# Refining a nanobody against a YcfA family protein

The surface this nanobody covers on its target, a YcfA family protein, runs from the end of a helix onto neighbouring β-strands. The helix presents a glutamate and a lysine, and the strands mix small hydrophobic side chains with polar and basic ones.

Target sequence: MPKLPIISGKKAVQTLEKMGFVQSRQTGSHVVLKKLTSEGDIVCVVPLHRELRIGTLSGIIKQAQITANDFIRHL

Starting nanobody: QVKLQESGGGLVQPGGSLRLSCASSVPISSLRMMGWYRQAPGKQRELVAGILDSGTTLYADSVKGRFTISRDDAKNTVFLQMNSLTTEDTAVYYCNAVRERGGDLVQYWGQGTQVTVSS

In silico complex, binder last:
Amino acid sequence: MPKLPIISGKKAVQTLEKMGFVQSRQTGSHVVLKKLTSEGDIVCVVPLHRELRIGTLSGIIKQAQITANDFIRHL
Amino acid sequence: QVKLQESGGGLVQPGGSLRLSCASSVPISSLRMMGWYRQAPGKQRELVAGILDSGTTLYADSVKGRFTISRDDAKNTVFLQMNSLTTEDTAVYYCNAVRERGGDLVQYWGQGTQVTVSS
Repeated sequence: MPKLPIISGKKAVQTLEKMGFVQSRQTGSHVVLKKLTSEGDIVCVVPLHRELRIGTLSGIIKQAQITANDFIRHL
Repeated sequence: QVKLQESGGGLVQPGGSLRLSCASSVPISSLRMMGWYRQAPGKQRELVAGILDSGTTLYADSVKGRFTISRDDAKNTVFLQMNSLTTEDTAVYYCNAVRERGGDLVQYWGQGTQVTVSS
């Protein structure tokens, strides 16, 4: 299991965008992203903290239905 | 309603290049993303490249290093430069745009332009 880095919410959003996610709305301190697939929409929510806790980032990666290795590869 | 018009497709030999253009009926600055999908006979439509309103670009693994997506906001146009083409790149290429409305994403599609790579 790869070690997840300490990154900002903004960096996480940019990384997810490289993986095909598109920002759909922002509600204050959170951004909702969607990936439109032939099998339906994948939705994840990213808090815009200066530094994401590792548990929070791990949860975002699970929500996005991607692997930690693929996420790190797009940083 | 967003209307998209592709151009630049055609027949090219392996190793050659093509540049696709997609003109939008609305300012592309008002769209979350524009991009290109392709569909070869008997295959599902797949994402080739995209460019988001943030400036972030994305590419399918099969085209990285060979294809470059860019945008010109003044012309309301997105371009796909396709270099080092192979027969595996033969497909109908569709322009796609994504607009946000009320927290939802809505997609728009062009009619497609044929790219054929053959010796």

Every structure and binding outcome here comes from computational prediction rather than measurement. Positions are numbered sequentially along each chain, without an antibody numbering scheme.

In the starting model, CDR2 meets the target helix: binder S54 and T56 hydrogen-bond to target E17, L52 rests against target E17 and V22, and T56 and L58 lie on target K18. From CDR1, R32 and M33 touch target V22. CDR3 covers the strands around target S24, K34 and L36.

Each variant adds substitutions to the baseline, the best design so far, and is compared with it. The starting nanobody is the first baseline.

## The CDR loops across the strands and helix

Following L to N at position 105, the target is predicted to be bound far more weakly than by the baseline. This CDR3 leucine nestles among target V22, S24, K34 and L36, whereas the variant has no reliable pose. The valine, the leucine and the lysine's carbon chain offer a greasy surface that probably suits a polar amide poorly.

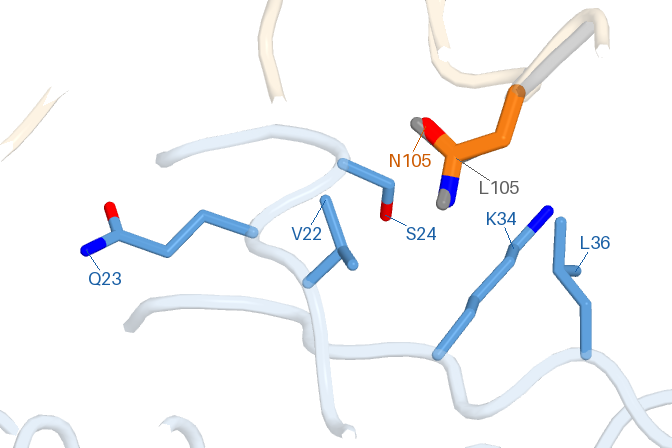
L to N at position 105 beside target V22, S24, K34 and L36, with the variant laid onto the earlier pose, the old side chain gray, the new one orange and target residues blue. In every panel, a dashed line is a polar contact in that particular model; only those that persist from model to model count as bonds in the text.

For this binder, T to N at position 56 is predicted to be about neutral. In CDR2, asparagine keeps threonine's hydrogen bond to target E17 but gives up its packing on E17 and K18, while binder V98 gains contact with target L36. These changes may roughly cancel, and the baseline stays.

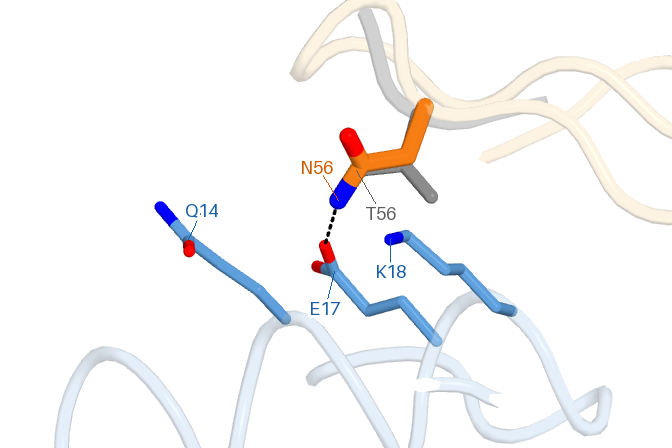
T to N at position 56, with target Q14, E17 and K18.

The expected effect on affinity of M to Y at position 33 with G to T at position 103 is strongly detrimental. In the baseline, M33 leans on target V22, and G103 in CDR3 only grazes target S24, R25 and K34. The variant cannot be placed with confidence. A rigid ring might crowd V22, or threonine might restrict the loop, but the pair does not reveal which matters.

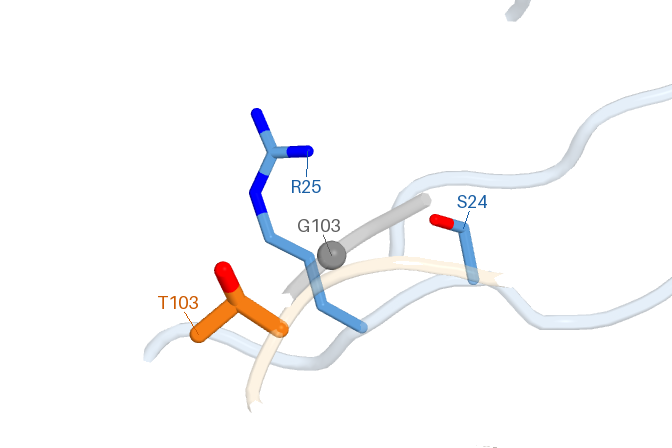
G to T at position 103, with target S24 and R25.

With R to P at position 32, predicted binding falls far below the baseline. The CDR1 arginine lies against target V22 and hydrogen-bonds to the backbone of target Q23. The variant adopts a different pose, with proline against target H30. Proline has no hydrogen-bond donor and constrains the loop, so the substitution plausibly removes an anchor to the strand.

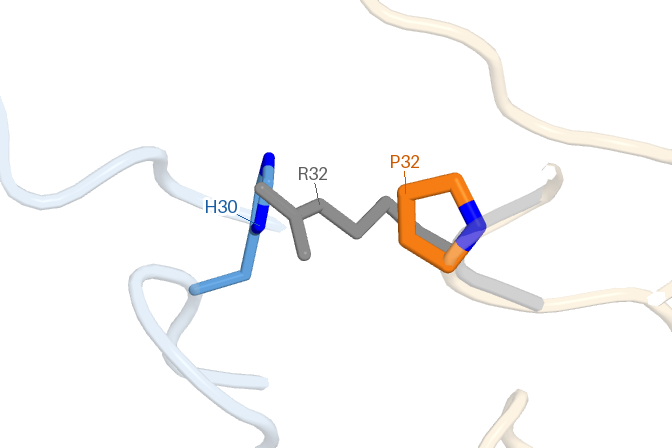
R to P at position 32 near target H30, with the old binder laid onto the new pose.

Combining L to I at position 52 with T to V at position 56 is predicted to hinder binding. Isoleucine still touches target E17 but loses leucine's contact with target V22. Valine keeps threonine's packing on target E17 and K18 but has no hydroxyl to bond with E17. Either loss could contribute, since neither comes with a new contact.

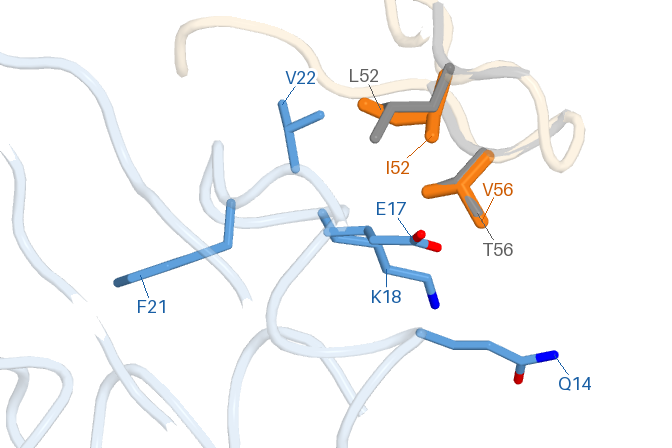
L to I at position 52 and T to V at position 56, with target E17, K18, F21 and V22.

## CDR3 along the strands

The computed effect of G to D at position 103 with L to V at position 105 is a large loss of affinity. No dependable pose remains. Valine may be too short to span target V22, S24, K34 and L36 as leucine does. Aspartate might seem suited to nearby target R25 and K34, but it also costs the loop glycine's flexibility. The two effects cannot be separated here.

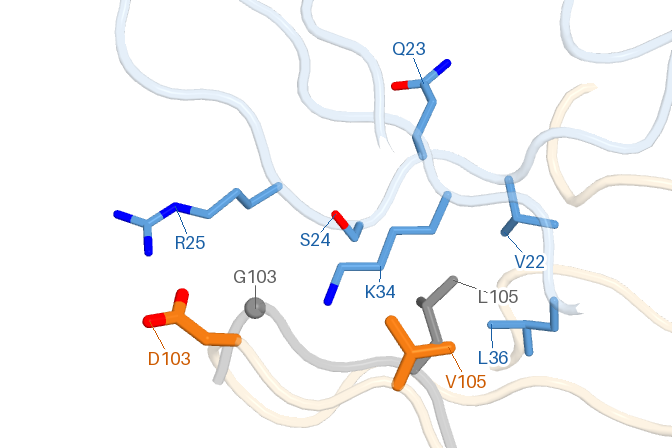
G to D at position 103 and L to V at position 105, laid onto the earlier pose, with target V22, S24, R25, K34 and L36.

After E to F at position 100, the target is predicted to be bound better than by the baseline. Glutamate touches only target S24, forming no salt bridge with the adjacent R25, while phenylalanine packs against both. An aromatic face is a good partner for arginine's long chain and flat, charged tip, which may explain the gain.

The surroundings also shift: binder R32 hydrogen-bonds to the backbone of target S24, the G103 backbone bonds to target R25, and V98 meets target L36. This variant becomes the baseline.

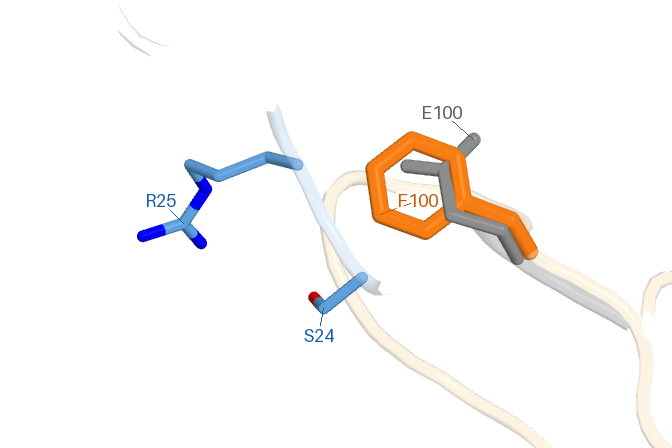
E to F at position 100, with target S24 and R25.

Changing D to G at position 104 is predicted to hinder binding severely. The aspartate forms a salt bridge with target K34, and with glycine the model finds no convincing pose. Loss of the charge pair is the simplest explanation, although a second consecutive glycine may also loosen CDR3.

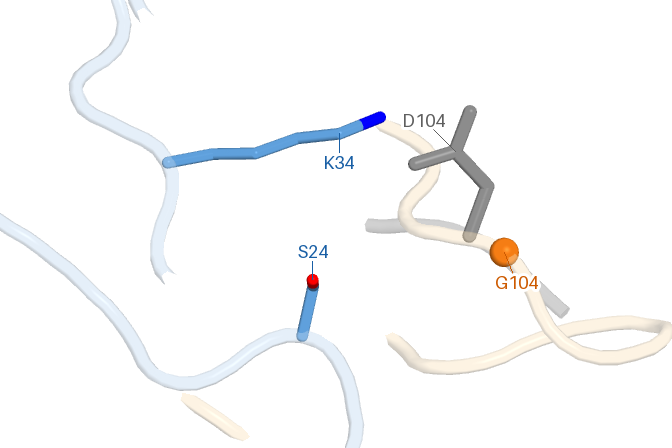
D to G at position 104, with target S24 and K34.

## CDR1 and CDR2 around the helix end

For S to Y at position 54 with L to A at position 58, the expected effect on affinity is strongly detrimental. Tyrosine keeps serine's hydrogen bond to target E17 and adds packing, and alanine still touches target K18 as leucine does.

The losses lie elsewhere. Binder R32 loses its bond to the target S24 backbone, T56 its bond to target E17, and L105 its contact with target L36. Framework Y37 and Q44 gain bonds to the target L36 backbone and E39, respectively. This suggests that the reshaped CDR2 seats the nanobody less well, though neither substitution can be singled out.

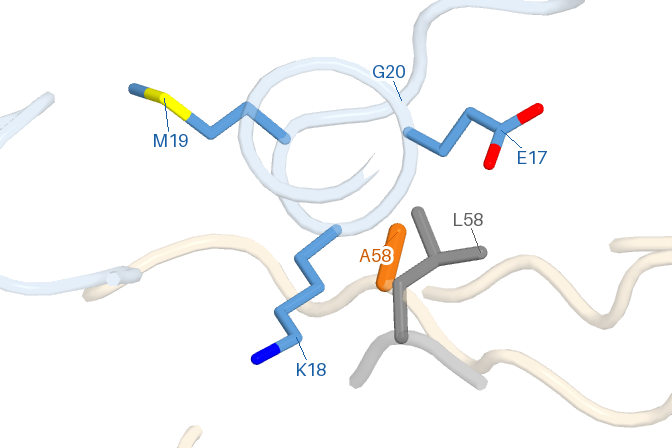
L to A at position 58, with target E17, K18, M19 and G20.

Following M to R at position 33 and L to Q at position 58, predicted binding is better than the baseline's. Arginine keeps methionine's packing on target V22. Glutamine leaves leucine's spot on target K18, lies against target G20 and hydrogen-bonds to the backbone of target E17 and F21. An amide can both donate and accept hydrogen bonds, which suits the exposed backbone where a helix ends.

Binder Q44 also gains a bond to target E39, while S54 and T56 lose theirs to target E17 and L52 slips off target V22. The credit belongs to the pair, and both substitutions enter the baseline.

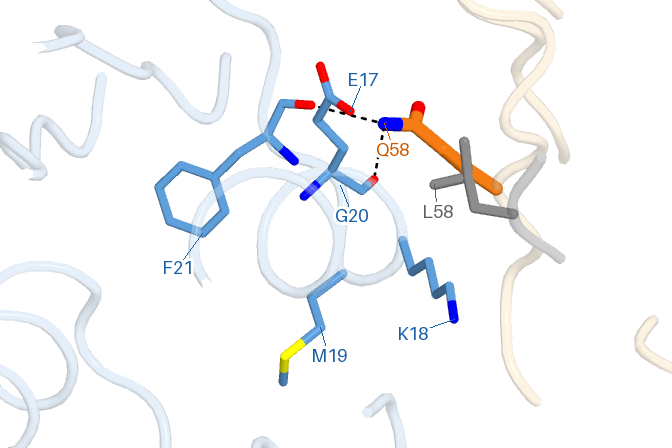
L to Q at position 58, with target E17, K18, G20 and F21.

## The patch between target V22 and L36

For this binder, L to Y at position 105 is predicted to hinder binding greatly. Tyrosine keeps contact with target K34 and hydrogen-bonds to target D41, but abandons target V22, S24 and L36. Binder R32 loses its bond to the target S24 backbone and V98 leaves target L36, although Q44 gains contact with target S38. The ring seems too large for leucine's place.

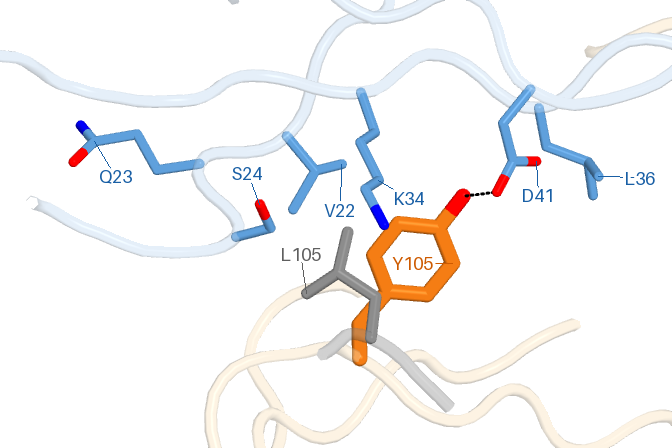
L to Y at position 105, with target V22, S24, K34, L36 and D41.

Essentially no effect on affinity is expected from L to I at position 105. Isoleucine reproduces leucine's packing on target V22, S24, K34 and L36, suggesting that size and hydrophobicity matter more than exact branching. The baseline keeps leucine.

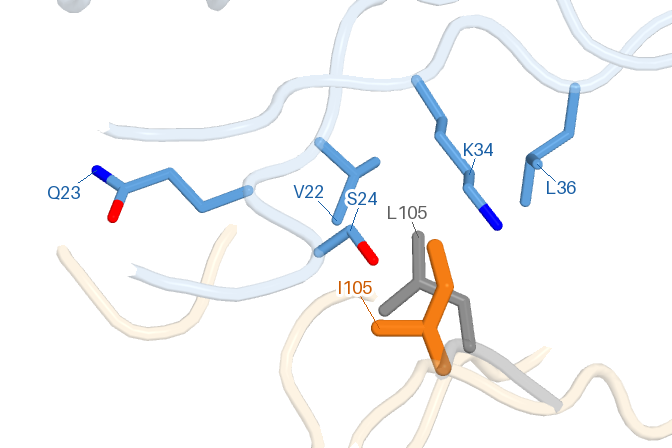
L to I at position 105, with target V22, S24, K34 and L36.

With L to D at position 105, the target is predicted to be bound far worse than by the baseline. Leucine's packing gives way to an uncertain pose. Even with target K34 close by, a carboxylate probably pays too much to shed its water against target V22 and L36.

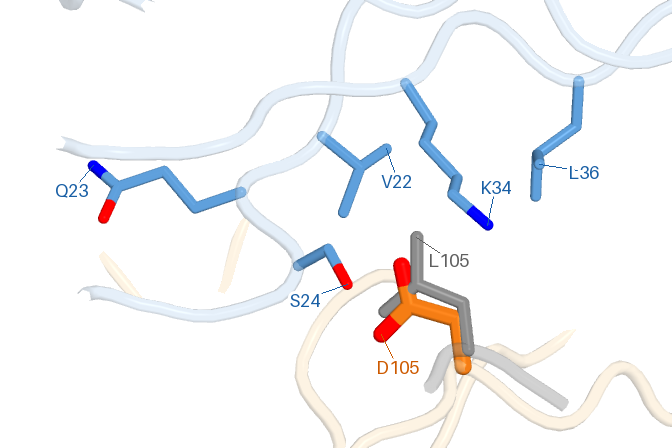
L to D at position 105, laid onto the earlier pose, with target V22, S24, K34 and L36.

## CDR2 on the helix, CDR3 on the strands

Substituting T to L at position 56 is predicted to help binding. In this baseline, threonine no longer bonds to target E17 and touches only K18. Leucine packs on both, presumably along the carbon stretches beneath their charged tips. Unlike the earlier valine, it adds reach and has no hydrogen bond to forfeit. This variant becomes the baseline.

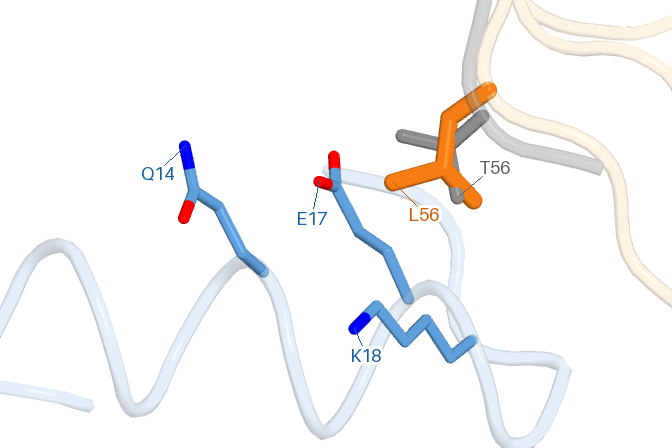
T to L at position 56, with target Q14, E17 and K18.

The predicted effect on affinity of L to E at position 52 with G to N at position 103 is strongly detrimental, and no trustworthy pose emerges. L52 rests on target E17, so a glutamate there would bring like charges together. G103 only brushes target S24 and R25, but asparagine could alter the loop. Either or both may be responsible.

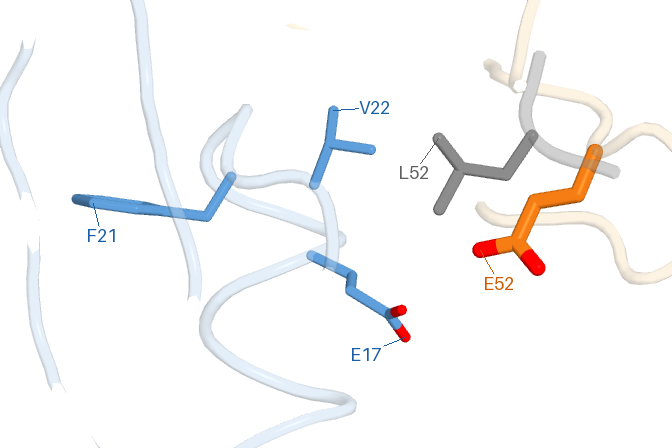
L to E at position 52, with target E17, F21 and V22.

Following G to P at position 103, predicted binding is weaker than the baseline's. Proline, like glycine, hardly meets the target, just skimming S24. Yet binder D104 loses its salt bridge to target K34, L105 leaves target L36, and R32 trades its bond to the target S24 backbone for packing on V22. Glycine therefore seems to allow a loop shape that positions its neighbours.

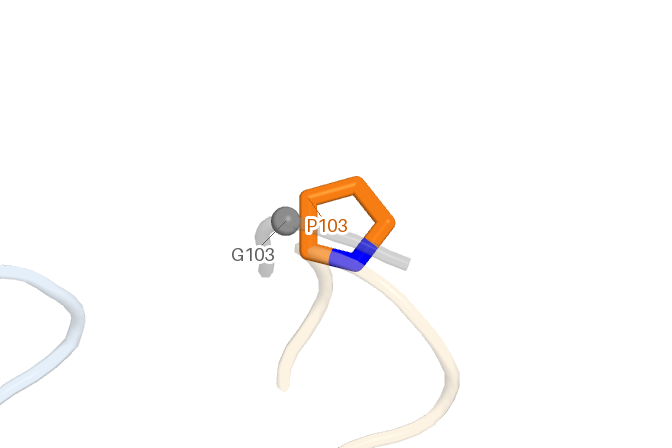
G to P at position 103, with no target residue close enough to be drawn.

Pairing F to Y at position 100 with L to R at position 105 is predicted to hinder binding severely. The baseline has phenylalanine on target S24 and R25 and leucine in the hydrophobic patch, but the variant has no credible pose. Arginine is the likelier cause, since it brings a positive charge beside target K34, though the tyrosine is not tested alone.

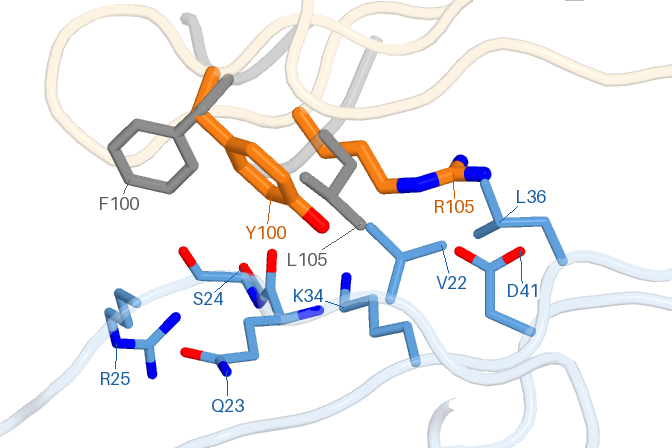
F to Y at position 100 and L to R at position 105, laid onto the earlier pose, with target V22, S24, R25, K34 and L36.

## The complete interface

The best design carries M to R at position 33, T to L at position 56, L to Q at position 58 and E to F at position 100. It is predicted to bind far better than the starting nanobody, in a confidently modelled pose.

Final nanobody: QVKLQESGGGLVQPGGSLRLSCASSVPISSLRRMGWYRQAPGKQRELVAGILDSGLTQYADSVKGRFTISRDDAKNTVFLQMNSLTTEDTAVYYCNAVRFRGGDLVQYWGQGTQVTVSS

In this model, binder R33 also hydrogen-bonds to the backbone of target G20. The framework takes part too, though no variant probes it. Binder Y37 bonds to the target L36 backbone, Q44 to target S38 and E39, and K64 to target H74. Binder D61 forms a salt bridge with target R73, which also lies close to the like charge of K64.

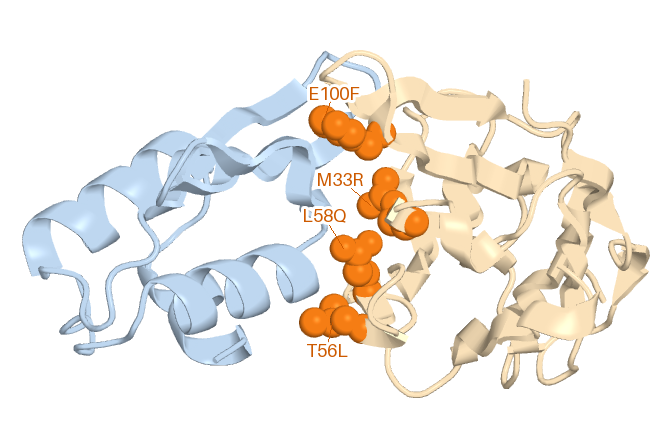
The whole final complex, with the target pale blue, the binder pale orange and the side chains that differ from the start as orange spheres.

## What this target wants from a binder

On the strands, the predictions favor leucine or isoleucine at binder position 105, filling the patch formed by target V22, S24, K34 and L36. They also favor aspartate at 104 for target K34, phenylalanine at 100 against target S24 and R25, and arginine at 32 to bond with the strand backbone. Glycine is the safest choice at 103.

At the helix, they favor leucine at binder positions 52 and 56, lying along target E17 and, from 56, K18. Glutamine at 58 and arginine at 33, supported only as a pair, supply hydrogen bonds to the backbone where the helix ends.

The predictions argue against polar, charged or bulky aromatic side chains at 105, proline at 32 or 103, and removing the acid at 104. More tentatively, they discourage an acid at 52 facing target E17.